Q: The target is a bacterial polymerase beta nucleotidyltransferase domain-containing protein: MTMTLSSEKLSRMAAYQERLQREKVDALAIRKGQALEEVQVLVGKFLLADSGITKIILFGSLARDDVSSLDSDIDLAVACSNEHFLALVAIAQDSPFKVDLVELSTADNRIKDAIAREGMVLYEK

The starting nanobody, numbered sequentially along its chain, is: QVQLQESGGGLVQPGGSLRLSCIASGRTFSIFIMGWFRQVPGKERTFVSGIMWVNGNTYYVNSVKGRFTISRDRAKNTVYLQMNSLKPEDTAVYYCAALLLGELTQYWGQGTQVTVSS

Predicted structure:
Amino acid sequence: MTMTLSSEKLSRMAAYQERLQREKVDALAIRKGQALEEVQVLVGKFLLADSGITKIILFGSLARDDVSSLDSDIDLAVACSNEHFLALVAIAQDSPFKVDLVELSTADNRIKDAIAREGMVLYEK
Amino acid sequence: QVQLQESGGGLVQPGGSLRLSCIASGRTFSIFIMGWFRQVPGKERTFVSGIMWVNGNTYYVNSVKGRFTISRDRAKNTVYLQMNSLKPEDTAVYYCAALLLGELTQYWGQGTQVTVSS
């Protein structure tokens, strides 16, 4: 069929594409909100497990407000002693989200630079 | 209480492989998570990899992903670190660590030296 797109058919096609885009945006916003709620839960659990924590920083796509996938990681850096770090790893592993946990003082320079550019301080003693 | 004994360290060339082992004894029925840390002289110990004891879920720092594999044998109370594609930057004393259920402070082994040098 040649494209005899009436203005009505073109309008329906455009409306459908707009609805799909709005649904995607809404789903990502819900996912971002759930991730930020989980971040608050993780901060609380970390502080209960390790009273020696001096700083917790959110970085990565969630800190940049750049969540483009429903599978986006939670990226957290902590300044702590290493006497409780396995407890923090266990907490991160139990999360329904994929959590990447980094010890701040021993992070490589690439990660330290990313934290400096975009990091959001969630806790500081 | 748990006691940890590492073995398997040594001298290898860049690109080589080593397999570390850590045998736990004592209250091993309470092991919750085990892992590996490493330490370069004059610096703090840094986390390398961990494994949840029962379900076997693993975690790695980015610098070792794809090169190191942590595993465990629950019947032998042993955790392993298979280290492949070794680089001079991996040179360190490697320490085994264990966290027991209901505790917050991990137990440490005595360490095993890994040296990667041409």

A: All structures and binding effects here come from prediction, not from laboratory tests.

Q: The first step makes three nanobody swaps: I to V at position 33, Y to K at 59 and A to L at 98. Is affinity gained or lost?

A: A large loss is predicted, so the start remains the template, the design to beat. Originally, binder I33 rests against target L86, V89 and A90, binder Y59 hydrogen-bonds to target L101's backbone, and binder A98 grazes target L86. The variant has no reliable placement, and no single swap can be blamed.

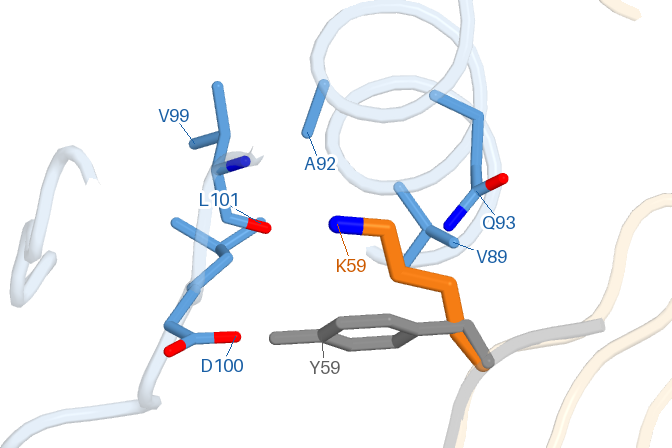
Y to K at 59, overlaid on the earlier pose near target V89 and L101, with the old side chain gray, the new orange and target residues blue. Each close-up shows one of several predicted models, with close polar atoms joined by dashes; the text follows the consensus of the predictions, so the two can differ.

Q: How do you rate L to V at position 104, T to S at 105 and Q to E at 106?

A: Strongly negative, most likely. In the template's CDR3 loop, L104 meets target A49, T105 brushes target E83 and H84, and Q106 hydrogen-bonds to the backbone of a target helix. The variant's position is uncertain. A glutamate may be repelled by target E83, though that swap isn't isolated.

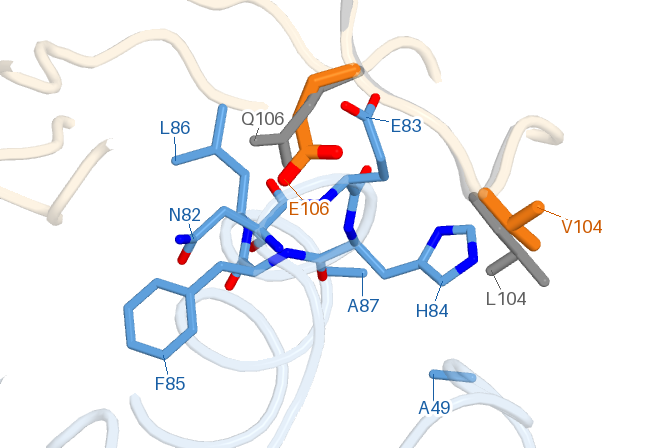
Q to E at 106 and L to V at 104, overlaid on the earlier pose near target A49 and E83.

Q: How would L to N at position 99 change the interaction?

A: It likely wouldn't, and the template stays. The leucine lies against target L86 and A87, which asparagine only skims, and binder L104 and Q106 also lose some contact. That hydrophobic packing appears dispensable.

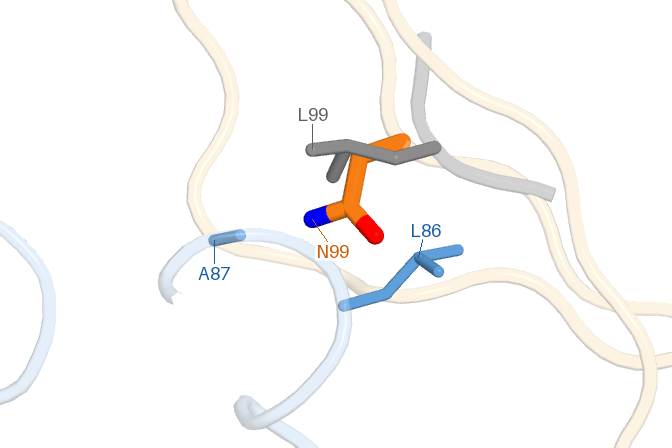
L to N at 99, beside target L86 and A87.

Q: Is T to S at position 58 beneficial, detrimental or neutral?

A: Neutral in the prediction, so it isn't kept. Either residue at this CDR2 position only grazes target Q93, so threonine's extra methyl probably contributes little.

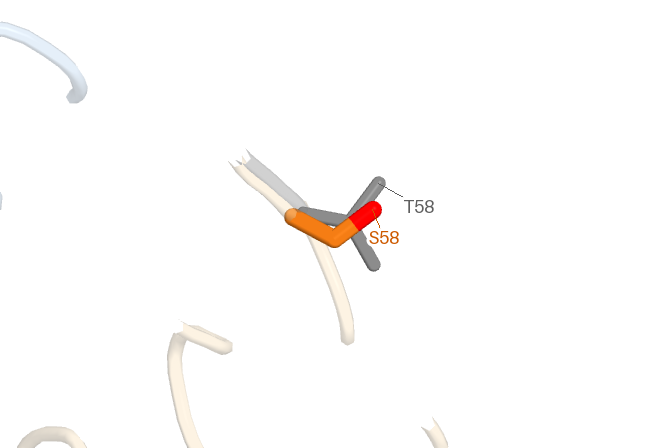
T to S at 58, with no target residue near enough to draw.

Q: Is the interaction reinforced by F to Y at position 32, G to R at 35 and N to D at 57?

A: No, likely badly undermined. In the template, F32 covers target A90, while G35 and N57 lie at the fringes of target L86 and Q93. No dependable complex emerges for the variant. A long, charged arginine may not fit where glycine sits.

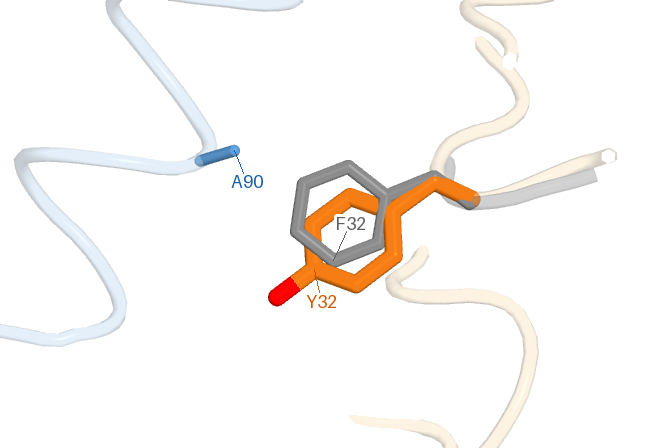
F to Y at 32, overlaid on the earlier pose near target A90.

Q: Does Q to N at position 106 gain or lose affinity?

A: It gains predicted affinity and becomes the template. Glutamine bonds to the backbone of target N82, E83, F85 and L86, whereas the shorter asparagine bonds only to that of E83. The framework also shifts: binder R45 trades its bond to target N82 for a salt bridge with E83, binder E44 bonds to N82, and binder F37 moves from N82 and F85 to E83. These new pairings may outweigh the lost bonds.

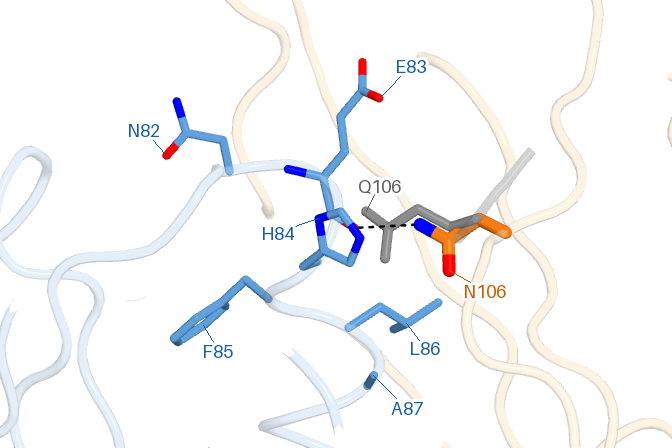
Q to N at 106, beside target N82 through A87.

Q: How do you rate F to L at position 32, I to M at 33 and G to L at 35?

A: Most likely very negative. The template's CDR1 meets target A90 through F32, and L86 and A90 through I33, but the variant cannot be placed with confidence. All the replacements are hydrophobic, so shape may be the problem, perhaps again bulk at binder position 35.

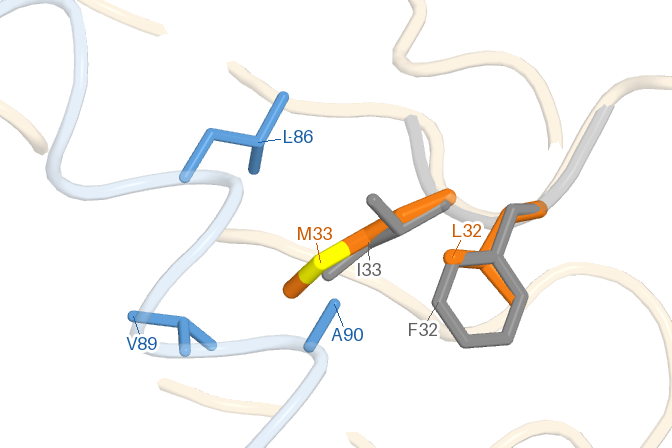
I to M at 33 and F to L at 32, overlaid on the earlier pose near target L86, V89 and A90.

Q: What would M to I at position 52 do?

A: It is predicted to weaken binding greatly. Methionine in CDR2 spans target A90 and Q93, while isoleucine keeps only Q93. Binder F47 also loses target V89, and binder F37 loses E83. New contacts, binder Y59 bonding to Q93 and binder V61 touching T106, don't compensate. The branched side chain probably cannot follow the helix as flexible methionine does.

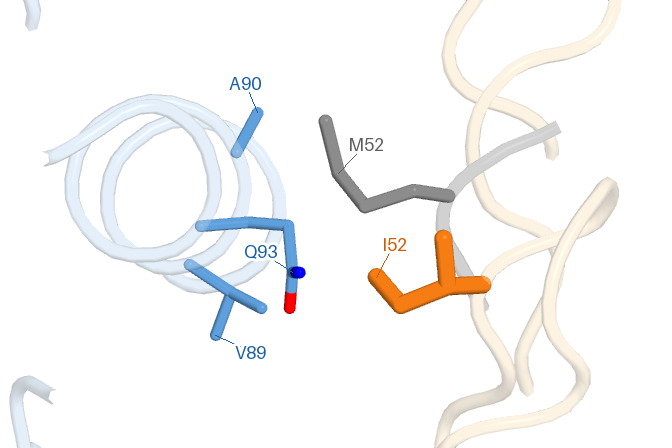
M to I at 52, beside target V89, A90 and Q93.

Q: Which label suits Y to F at position 59?

A: Detrimental, by the prediction. The ring still lies against target V89 and Q93, but no longer touches L101, and the hydrogen bonds to target D100 and the L101 backbone disappear. Only a hydroxyl is removed, which suggests it anchors CDR2 to this target strand.

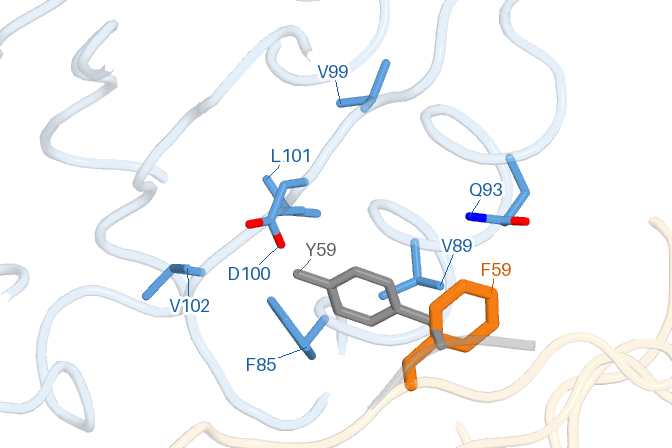
Y to F at 59, near target V89, Q93, D100 and L101.

Q: Do F to M at position 32, G to K at 35 and L to I at 99 reinforce the interaction?

A: No, they likely undermine it severely. The template's F32 and L99 touch target A90 and A87 respectively, but the variant's placement is unreliable. Another large residue at binder position 35 accompanies a steep drop, though never as a lone swap.

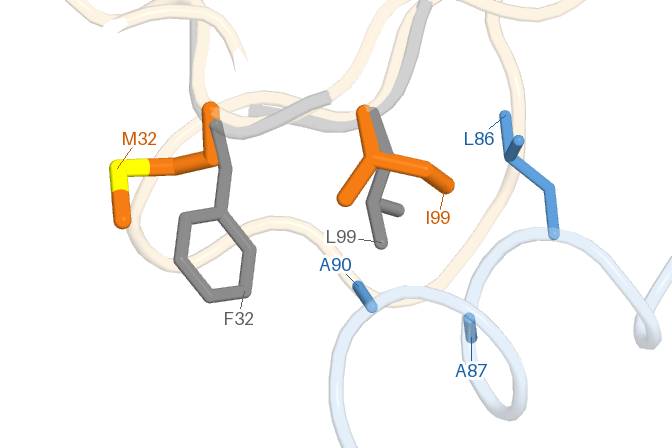
F to M at 32 and L to I at 99, overlaid on the earlier pose near target L86, A87 and A90.

Q: What happens to affinity with I to V at position 33, Y to L at 59 and N to Q at 106?

A: The prediction is a heavy loss. Binder V33 still meets target L86 and A90, but binder L59 keeps only V89, with no bonds to the strand. Glutamine regains backbone bonds while binder E44 and R45 lose their pairings with target N82 and E83. The last two swaps plausibly both cost something.

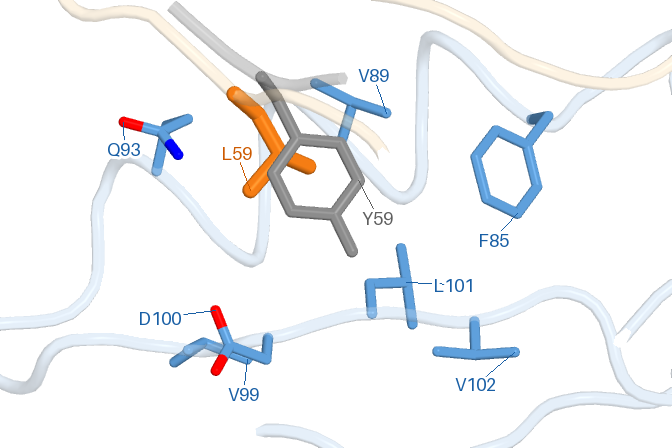
Y to L at 59, near target V89, Q93, D100 and L101.

Q: Is L to V at position 104 alone positive, negative or null?

A: Null, most likely, leaving the template unchanged. Leucine leans on target A49, whereas the shorter valine just brushes A49 and H84. The extra reach seems to matter little.

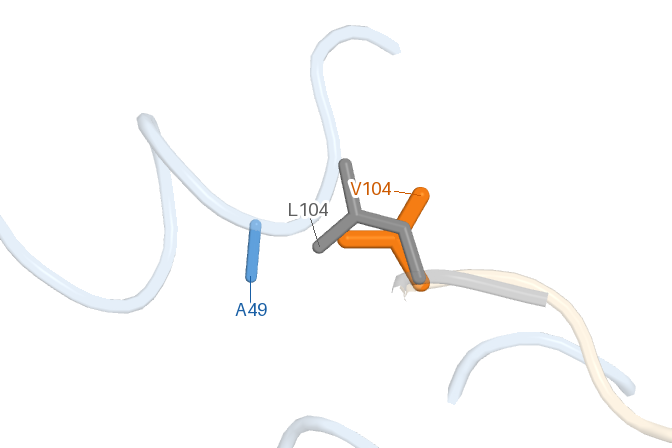
L to V at 104, beside target A49.

Q: How would L to V at position 104, T to Y at 105 and N to Q at 106 change the interaction?

A: They are expected to weaken it sharply. Binder Y105 adds contact with target H84, and binder V104 only skims the surface. With glutamine back, the salt bridge from binder R45 and the bond from binder E44 vanish again. Valine alone is tolerated, so suspicion falls on the other two swaps.

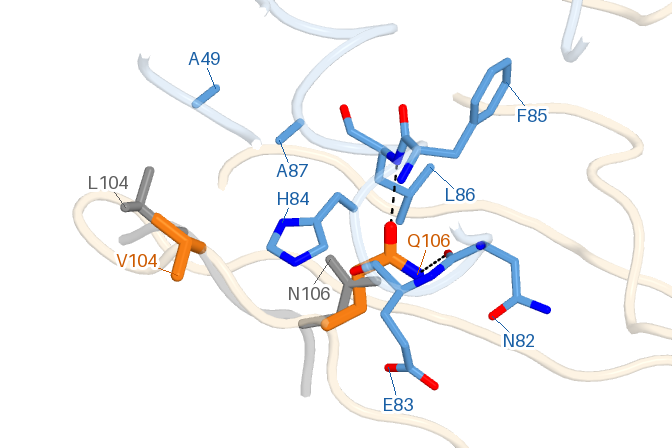
N to Q at 106 and L to V at 104, near target A49, E83 and H84.

Q: Which label fits N to L at position 106?

A: Highly detrimental, as modelled. Asparagine hydrogen-bonds to target E83's backbone, and with leucine no trustworthy complex is found. Leucine is similar in size but lacks the amide, so this spot probably needs a polar partner for the helix backbone.

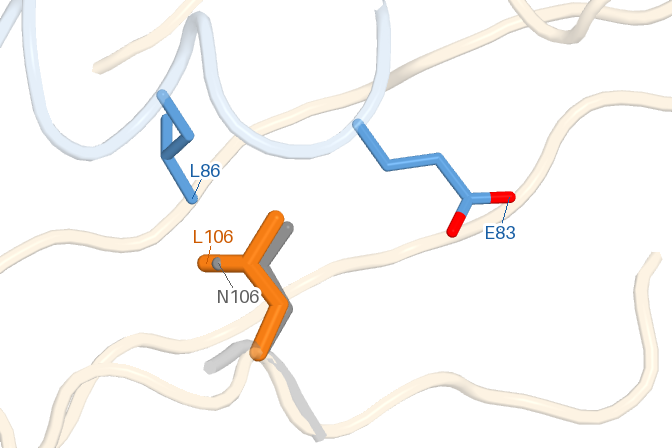
N to L at 106, overlaid on the earlier pose near target E83 and L86.

Q: Is binding reinforced by F to S at position 29, L to N at 99 and L to V at 104?

A: Yes, likely reinforced, and all three enter the template. Binder N99 meets target L86 as well as A87, and binder V104 reaches D50 and H84 besides A49. Neither residue at binder position 29 makes steady contact. The swaps at 99 and 104 are neutral alone on earlier templates, so the gain may reflect the combination or an indirect effect of serine.

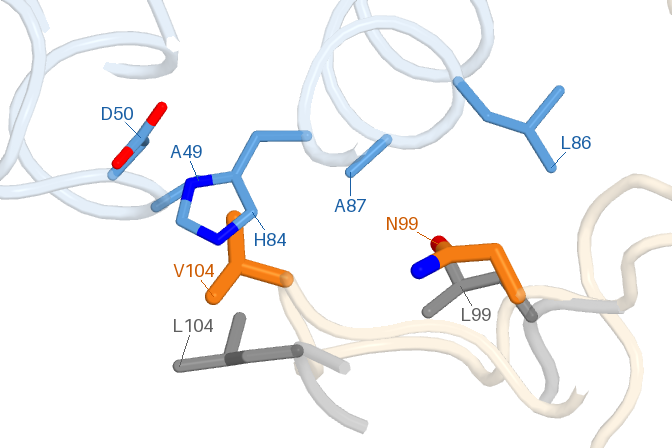
L to V at 104 and L to N at 99, near target A49, D50, H84, L86 and A87.

Q: Does I to V at position 33 alone gain or lose affinity?

A: It loses predicted affinity. Isoleucine touches target L86, V89 and A90, while valine, one carbon smaller, misses V89. This hydrophobic patch seems to reward the fuller side chain.

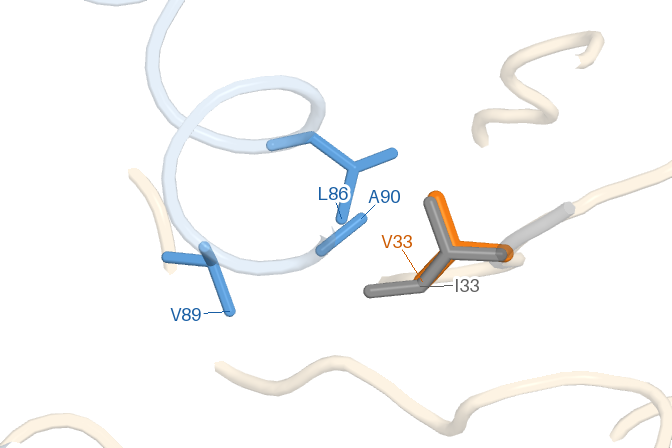
I to V at 33, beside target L86, V89 and A90.

Q: How do you rate I to T at position 33, N to D at 99 and N to G at 106?

A: Very negative, most likely. All three template residues contact target L86, and the variant finds no convincing fit. Losing isoleucine's hydrophobic bulk, adding a charge and removing the amide at 106 could each contribute.

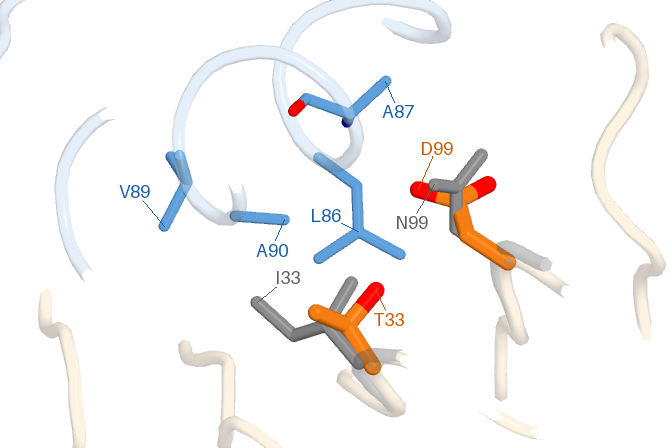
I to T at 33 and N to D at 99, overlaid on the earlier pose near target L86, A87, V89 and A90.

Q: How would F to K at position 32, M to Y at 34 and V to I at 104 change the interaction?

A: They are predicted to strengthen it, giving a new template. Binder F32 merely rests against target A90 and D94, while lysine keeps A90 and forms a salt bridge with D94. Binder Y34 grazes target L86 as methionine does, and binder I104 holds D50 and H84 but releases A49. The charge pair is a plausible cause, though it isn't isolated.

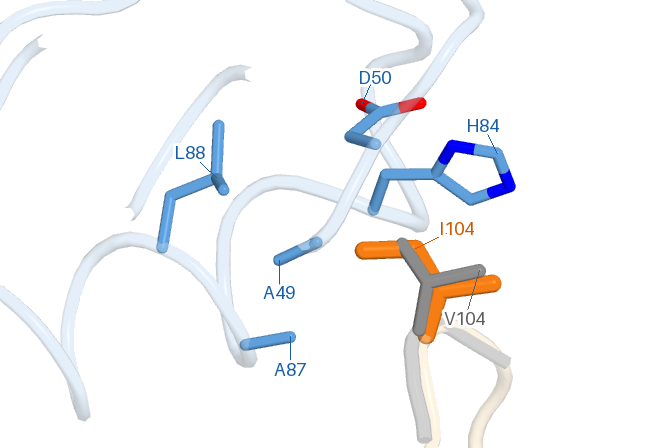
V to I at 104, near target A49, D50 and H84.

Q: Which design is best overall?

A: That one, carrying S29, K32, Y34, N99, I104 and N106. It is predicted to bind far better than the start, with a confidently modelled interface: QVQLQESGGGLVQPGGSLRLSCIASGRTSSIKIYGWFRQVPGKERTFVSGIMWVNGNTYYVNSVKGRFTISRDRAKNTVYLQMNSLKPEDTAVYYCAANLLGEITNYWGQGTQVTVSS

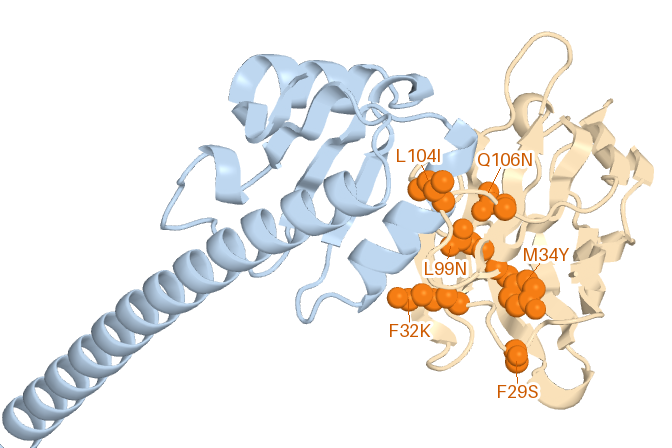
The final complex, target pale blue and binder pale orange, with side chains differing from the start as orange spheres.

Q: What does this target want from a binder?

A: The predictions favor hydrophobic cover over target F85, L86, V89 and A90, supplied by binder I33, F37, F47 and flexible M52. Around that patch they favor polar partners: binder Y59 for target L101's backbone, and the short amide of binder N106 for target E83's backbone, accompanied by binder R45 pairing with E83 and binder E44 with N82. Lysine at binder position 32 may help by meeting target D94. Binder positions 58, 99 and 104 tolerate some change.

They disfavor shrinking binder I33, branching at 52, removing the hydroxyl at 59 and placing leucine at 106. Large residues at binder position 35 also look risky, though that evidence comes only from combined swaps.